Designing a minibinder against a DUF4375 protein from Listeria booriae

Our target was a DUF4375 domain-containing protein from Listeria booriae. Its site was a largely helical surface, where tyrosines and aliphatic side chains lay among many acidic residues.

The target sequence was: MMRLDWPELDERECNKDWESAIEYSYSEWDKDQSNKTKLIRTLFLYWYVYVEDISPFLSDDLVLSRLKTVSSFGKEYLSDNIDFQWLYGYVSSINPELFGKLEDYDEIEQEGRLFIKRALEKEPKNIFLQMLEKGTEPYDKYSKWKYDRRNDLERYFKNFFQGCSLYDEYFAEIGNKSL

The starting minibinder, 76 residues long, was: MSKFFNPFYIIRAMKSLIRLFRILEKKGDKKEIEILKKIMKRLQEEGKILIKQLNDPRFVRRIRRLIKIMRAVLSQ

Modelled complex:
């Protein structure tokens, strides 16, 4: 599991320049489609801005179309990459309706959970990937597991998700927050 | 099988489905709307269960608000 540093996108996200971040990320990925960092970071940004409703300057149809384009490419060419596996698995298991037909909701959700499991199998001692897999457990079981490991999770955050980008801040928050 | 009991996850699941409903409503996609309502009903029930387990009133308040919005959608 690698850091997905993209300095030019990080700057835009740190400044909360959402319009620039959204257009820059997709445009740069489209020019260099095999670049895993660009694909995965664009996928995450588009998921977040859609779900949090912070992209009023783009139509919903365009955002959804770009989400499906980027994720479909990732499934075809990056399905064995650990970083695609955990990030796509994470967003698709929460919001499967964004990544396929609505009648396939349960199938896509299950596919997302399997992607997370495959990523964890590659690094079974990675506490962050363990947390993502545990995020589907009942709340009292998940919260106990997370509380018991809170110091290890905090240490992981300080070493891995430490920037001001949306990507870093988001995953640091879910990794560090006690529930 | 429950979707997720984590409040960060269920809030995002609910918000996205509500937004999708408004998109489908504008297009008049009745078949898709009926599928969506079945999913929303399951998620509403999961949210009601999770509220009973949460200690942070800010999460409870947010999830209750989203459940109310989904109830209005389901009554259409």
């Amino acid at each position: 599991m690698m850091r997905l540093d993209w300095p030019e996108l990080d700057e835009r996200e740190c400044n909360k320049d959402w319009e620039s971040a959204i257009e820059y990320s997709y445009s740069e990925w489209d020019k260099d489609q095999s670049n895993k960092t660009k694909l995965i970071r664009t996928l995450f940004l588009y998921w977040y801005v859609y779900v949090e409703d912070i992209s009023p300057f783009l139509s919903d149809d365009l955002v959804l179309s770009r989400l499906k384009t980027v994720s479909s490419f990732g499934k075809e060419y990056l399905s064995d990459n650990i970083d695609f596996q955990w990030l796509y698995g994470y967003v698709s298991s929460i919001n499967p309706e964004l990544f396929g037909k609505l009648e396939d909701y349960d199938e896509i959700e299950q596919e997302g959970r399997l992607f997370i499991k495959r990523a964890l199998e590659k690094e079974p001692k990675n506490i962050f990937l363990q947390m993502l897999e545990k995020g589907t457990e009942p709340y009292d079981k998940y919260s106990k597991w997370k509380y018991d490991r809170r110091n290890d999770l905090e240490r992981y955050f300080k070493n891995f998700f430490q920037g001001c980008s949306l990507y870093d801040e988001y995953f640091a928050e879910i990794g560090n927050k006690s529930l | 099988m429950s979707k997720f009991f984590n409040p960060f996850y269920i809030i995002r699941a609910m918000k996205s489905l509500i937004r999708l409903f408004r998109i489908l409503e504008k297009k008049g996609d009745k078949k898709e709307i009926e599928i969506l309502k079945k999913i929303m009903k399951r998620l509403q029930e999961e949210g009601k269960i999770l509220i009973k387990q949460l200690n942070d009133p800010r999460f409870v308040r947010r999830i209750r608000r989203l459940i109310k919005i989904m109830r209005a959608v389901l009554s259409q």

The binder met this surface mainly through its N-terminal loop and first two helices. Each mutant was made from the best design so far, which I'll call the template. All structures and outcomes were computed rather than measured, with each mutation's effect inferred from the predicted interface.

1. Within the binder, the Tyr9→Pro change did not appreciably alter predicted affinity. Tyr9, early in the first helix, had rested against the target's Tyr90, Ile94 and Gly135, whereas proline reached only Ile94. The neighbouring binder residues rearranged, with Phe5 and Pro7 leaving the target's Tyr139 while Phe4 found its Pro138 and Asn6 its Leu179. Proline is often tolerated in a helix's first turn, and the new contacts may have offset the losses. The template kept Tyr9.

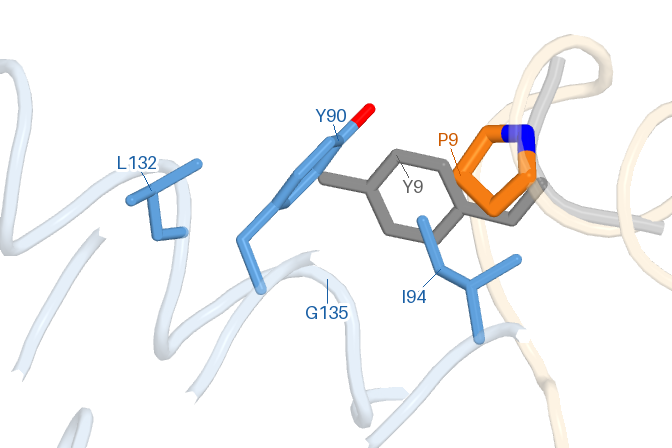
Tyr9→Pro is shown with the old side chain in gray, the new one in orange, and target residues Tyr90, Ile94, Leu132 and Gly135 in blue. Throughout, dashed lines are the polar contacts of just the one model drawn; only those that persist from model to model count as bonds in the text.

2. Introduced into the binder, Phe4→Asn/Glu32→Gln gave an improved predicted affinity. In the N-terminal loop, Phe4 had lain against the target's Ser93, Ile94, Gly135 and Thr136, while asparagine found no lasting partner. In the second helix, Glu32 had touched the target's Leu102 but sat close to its Glu103, and glutamine replaced that pairing of negative charges with a hydrogen bond. Relief of repulsion was a plausible explanation, although the two mutations were not tested separately. Both were carried forward in the new template.

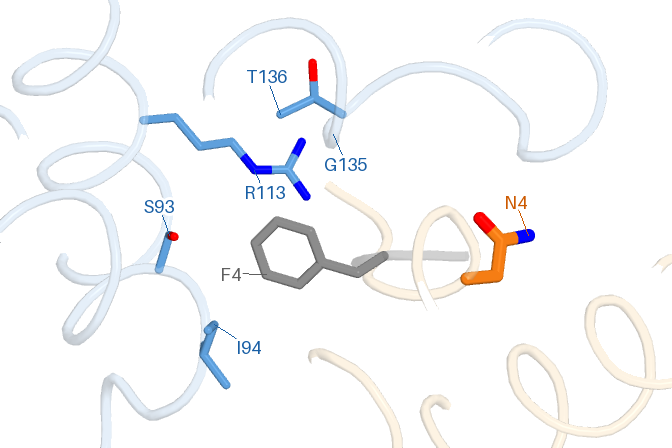
Phe4→Asn is shown with target residues Ser93, Ile94, Arg113, Gly135 and Thr136.

3. Binding was modelled for Lys15→Ile, which neither helped nor hurt. From the first helix, Lys15 had formed a salt bridge with the target's Glu52. Isoleucine gave that up and only grazed the target's Val51 and Asp53. The bridge apparently contributed little overall, as often happens when water competes for both charges. Lys15 stayed.

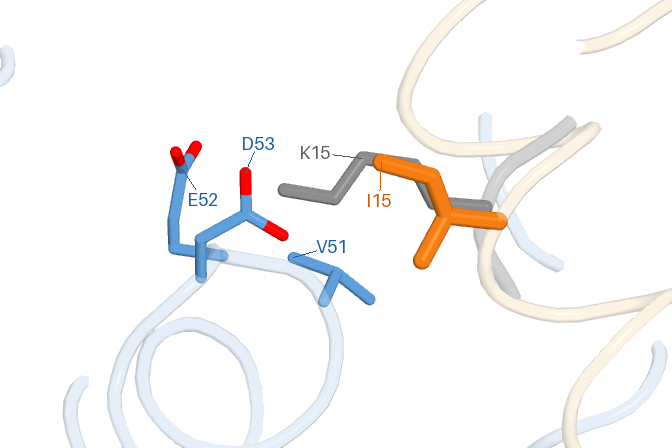
Lys15→Ile is shown with target residues Val51, Glu52 and Asp53.

4. Once Ser16→Gln was in the sequence, predicted affinity was lower. Ser16, in the first helix, had hydrogen-bonded to the target's Glu97. Glutamine instead leaned on the target's Val51 and bonded to its backbone. Around it, the binder's Arg12, Lys15 and Leu17 lost their respective contacts with the target's Val51, Glu52 and Glu97. The longer side chain seemed to make its own contacts at the expense of the helix's fit, and it was not kept.

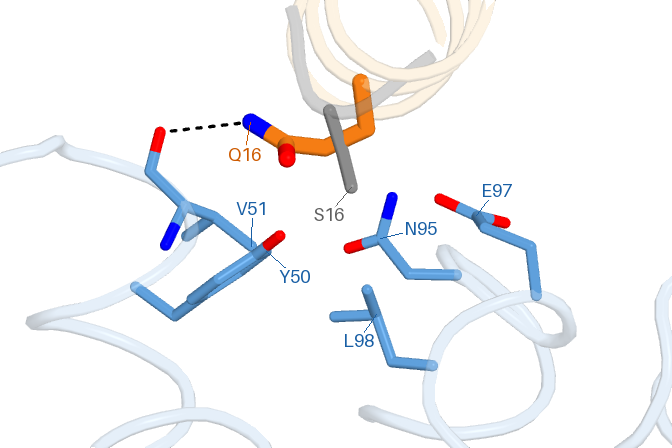
Ser16→Gln is shown with target residues Tyr50, Val51, Asn95, Glu97 and Leu98.

5. The computed binding outcome for Gln53→Val/Phe59→Tyr, compared with the template, was a wash. Gln53 in the binder's second helix had lain against the target's Tyr139, and Phe59 in its third helix against the target's Lys177. Both the shorter valine and the more polar tyrosine merely brushed those partners, suggesting that neither contact bore much load. The template was unchanged.

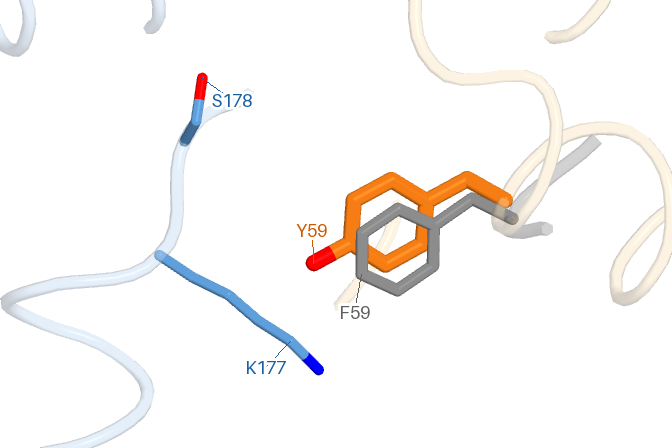
Phe59→Tyr is shown with target residues Lys177 and Ser178.

6. Within the binder, the Phe8→Glu/Ala13→His change greatly decreased predicted affinity. Both positions lay in the first helix. Phe8 had covered the target's Glu173, Ile174 and Lys177, and glutamate exchanged that packing for a salt bridge to Lys177. Ala13 had scarcely reached the target's Ile94 and Asn95, whereas histidine hydrogen-bonded to its Ile94 backbone, Glu97 and Tyr105. Meanwhile, the binder's Arg12 lost a backbone hydrogen bond with the target's Asn95. The new polar bonds may have been poor payment for lost aromatic packing, crowding at position 13, or both. Neither mutation was kept.

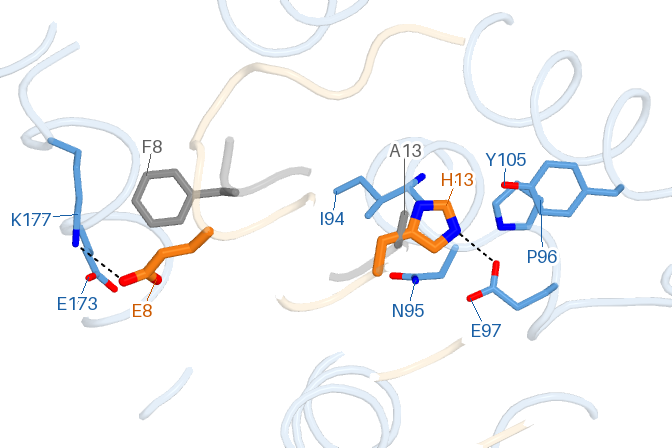
Phe8→Glu/Ala13→His is shown with target residues including Ile94, Asn95, Glu97, Tyr105, Glu173 and Lys177.

7. Introduced into the binder's N-terminal loop, Ser2→Ile/Asn4→Thr left predicted affinity essentially conserved. Isoleucine retained serine's backbone hydrogen bond with the target's Arg113, and threonine, like asparagine, had no stable partner. These exchanges probably mattered little because the interface made little use of either side chain. The template stayed as it was.

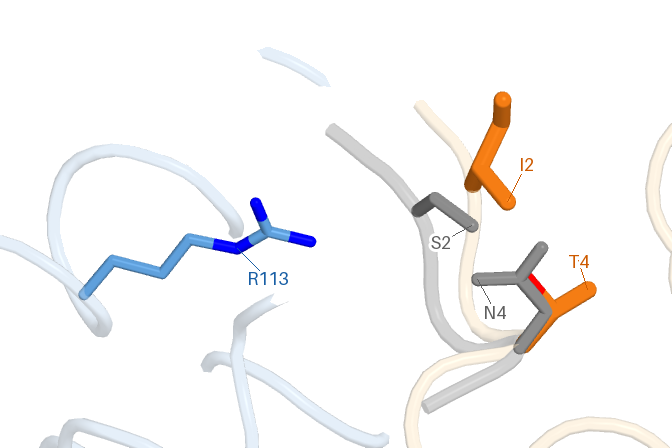
Ser2→Ile/Asn4→Thr is shown with target residue Arg113.

8. Binding was modelled for Ser2→Glu/Lys3→Leu, which hurt it. In the template's loop, Lys3 had rested on the target's Ile94, hydrogen-bonded to its Tyr105 and formed a salt bridge with its Glu109. Leucine kept none of these, and glutamate at position 2 lost the backbone bond with the target's Arg113. Removing a positive charge and adding a negative one plausibly suited this acidic target poorly, though I can't assign the loss to either alone. The pair was dropped.

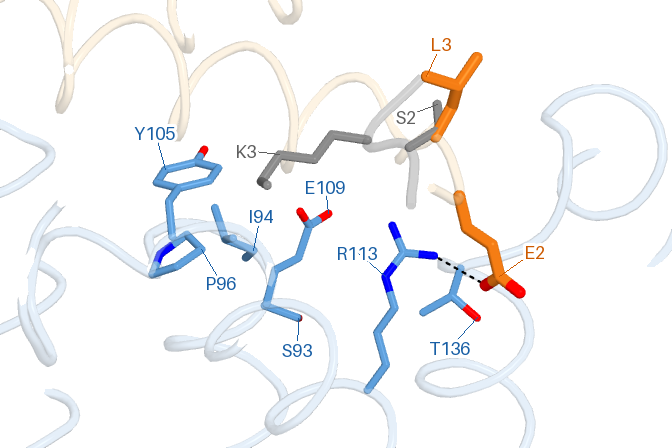
Ser2→Glu/Lys3→Leu is shown with target residues including Ile94, Tyr105, Glu109 and Arg113.

9. With Phe5→Leu in the sequence, predicted affinity was about the same. This loop phenylalanine had lain along the target's Thr136, Glu137 and Pro138, while leucine made only glancing contact with its Glu137 and Tyr139. The ring therefore appeared dispensable, but replacing it offered no advantage, and Phe5 remained.

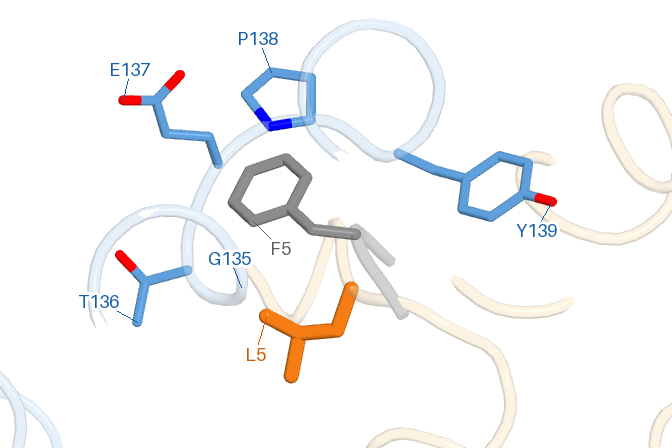
Phe5→Leu is shown with target residues Gly135 through Tyr139.

10. Against the template, the computed binding outcome for Ile23→Leu/Gln32→Glu was a loss. In the first helix, leucine sat against the target's Asp60 as isoleucine had. Restoring glutamate at position 32 removed the hydrogen bond to the target's Glu103 and left only a faint touch on its Leu102, with which the binder's Ile39 also lost contact. This fitted the idea from the second mutant that an amide suited this acidic neighbourhood better, although Leu23 could have contributed. The template kept Ile23 and Gln32.

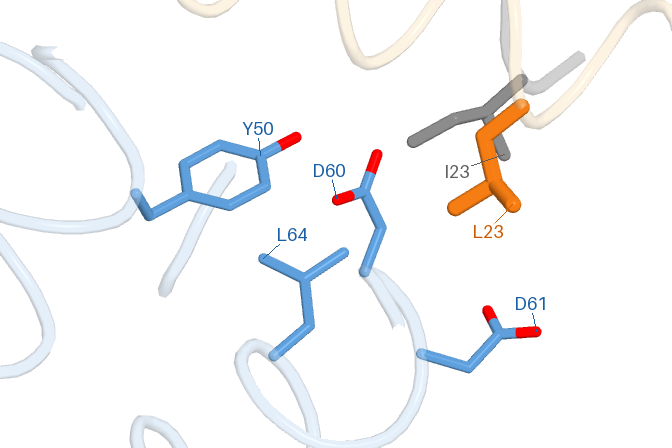
Ile23→Leu is shown with target residues Tyr50, Asp60, Asp61 and Leu64.

11. Within the binder's loop, the Ser2→Asp/Phe5→Lys change made little difference to predicted affinity. Aspartate lost the backbone bond with the target's Arg113, and lysine traded phenylalanine's contacts along the target's Thr136 to Pro138 for one with Tyr139. Unless the two effects cancelled, the Arg113 bond was expendable, which pointed to Lys3 as the likelier source of the eighth mutant's loss. Neither mutation was adopted.

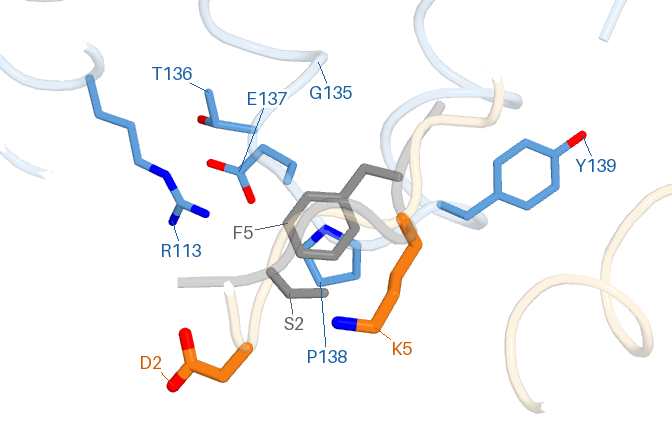
Ser2→Asp/Phe5→Lys is shown with target residues Arg113 and Gly135 through Tyr139.

12. Introduced into the binder, Asn6→Val/Phe8→Thr gave a predicted affinity that was roughly conserved. At the end of the loop, valine lost asparagine's hydrogen bond to the target's Tyr142 but still lay against it, and also reached the target's Gly135. Threonine gave up Phe8's contacts with the target's Glu173, Ile174 and Lys177. The ring was thus not essential in this setting, so the sixth mutant's large loss more likely reflected the added charge or the histidine. The template again stood.

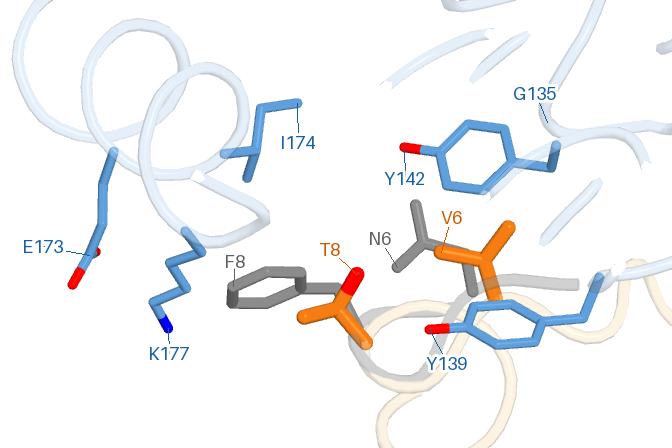
Asn6→Val/Phe8→Thr is shown with target residues including Gly135, Tyr142, Glu173, Ile174 and Lys177.

13. Once Ser16→Gly was in the sequence, predicted affinity was higher. Glycine surrendered serine's hydrogen bond to the target's Glu97 and only skimmed that residue and the nearby Tyr50, Val51 and Asn95. But the binder's Lys15 now reached the target's Val51, and Leu20 gained a backbone hydrogen bond with the target's Tyr50. Glycine usually costs a helix some stability, yet here removing the side chain seemed to let the helix settle closer. This mutant became the template.

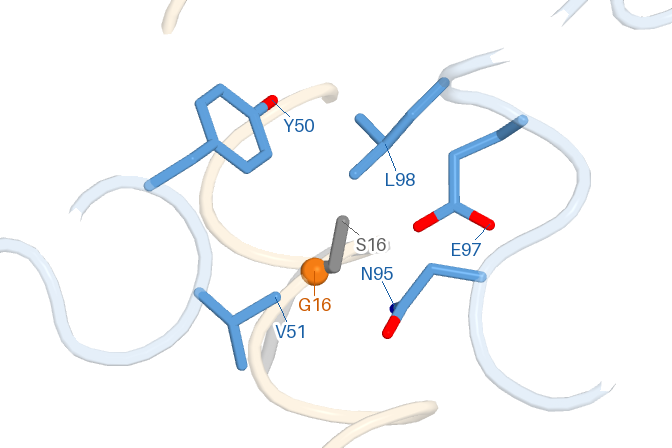
Ser16→Gly is shown with target residues Tyr50, Val51, Asn95, Glu97 and Leu98.

14. Binding was modelled for Arg19→Lys, which proved neither a help nor a hindrance. From the first helix, Arg19 had formed salt bridges with the target's Asp53 and Asp60, and hydrogen bonds to its Ser55 and the backbone of Val49 and Tyr50. Lysine preserved the bridges and the Tyr50 bond, although the contacts just gained by the binder's Lys15 and Leu20 disappeared. A long, positively charged side chain apparently sufficed between these aspartates. Arg19 was retained.

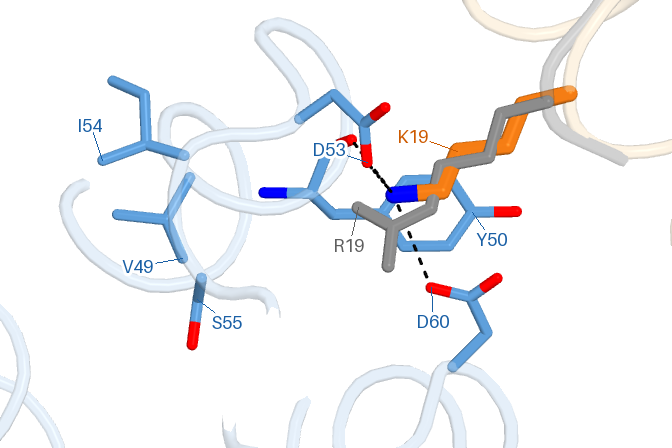
Arg19→Lys is shown with target residues including Val49, Tyr50, Asp53, Ser55 and Asp60.

15. The computed binding outcome for Gly16→Trp, relative to the template, was a large loss. Where glycine had hardly touched the target, tryptophan pressed against its Tyr50, Val51, Asn95, Glu97 and Leu98. However, the binder's Lys15 lost the target's Val51, Leu20 lost its bond to the target's Tyr50, and Ile23 slipped off that same tyrosine. Renewed bonds from the binder's Lys3 to the target's Tyr105 and Glu109 did not compensate. As with glutamine, bulk probably wedged the helix away, and Gly16 stayed.

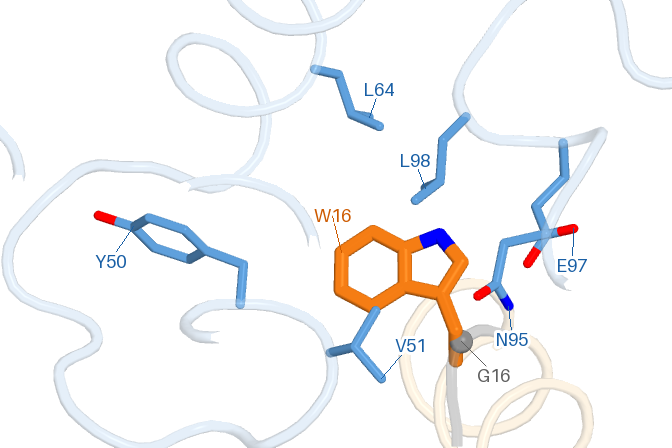
Gly16→Trp is shown with target residues Tyr50, Val51, Leu64, Asn95, Glu97 and Leu98.

The best design overall was the thirteenth mutant, carrying Phe4→Asn/Ser16→Gly/Glu32→Gln. It was predicted to bind far better than the starting design, and its interface was modelled with confidence.

Its sequence was: MSKNFNPFYIIRAMKGLIRLFRILEKKGDKKQIEILKKIMKRLQEEGKILIKQLNDPRFVRRIRRLIKIMRAVLSQ

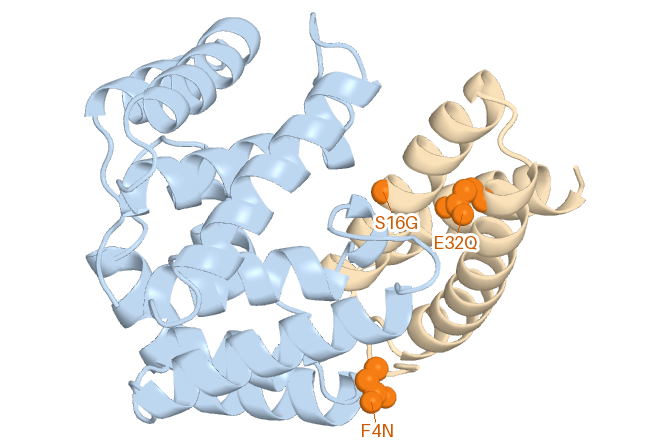
The final complex is shown with the target in pale blue, the binder in pale orange, and the side chains that differ from the start as orange spheres.

So what did this target want from a binder? The predictions favored a closely seated first helix offering positive charges to an acidic surface. The binder's Arg12 and Lys15 paired with the target's Glu52, Arg19 with its Asp53 and Asp60, and Lys27 with its Asp61. Lysine served about as well at position 19, and the charge at 15 was dispensable. Alongside these, the binder's hydrophobic Leu20, Ile35, Leu36 and Ile39 gathered around the target's Leu102, while its Pro7, Leu50 and Leu54 met the target's Tyr139. Those packing residues, like Arg12 and Lys27, were never varied, so their roles rested on the modelled structure alone.

The clearest preference was for minimal size at binder position 16, where glycine did best. Paired mutations also suggested a neutral amide at 32 and, more tentatively, a small residue at 13 and lysine at 3. Binder positions 2, 4, 5, 6, 9, 53 and 59 each tolerated substitution. The predictions argued against bulk at 16, an acid beside the target's Glu103, and glutamate at 8 combined with histidine at 13. Above all, they disfavored side chains that gained contacts of their own while apparently unseating the first helix.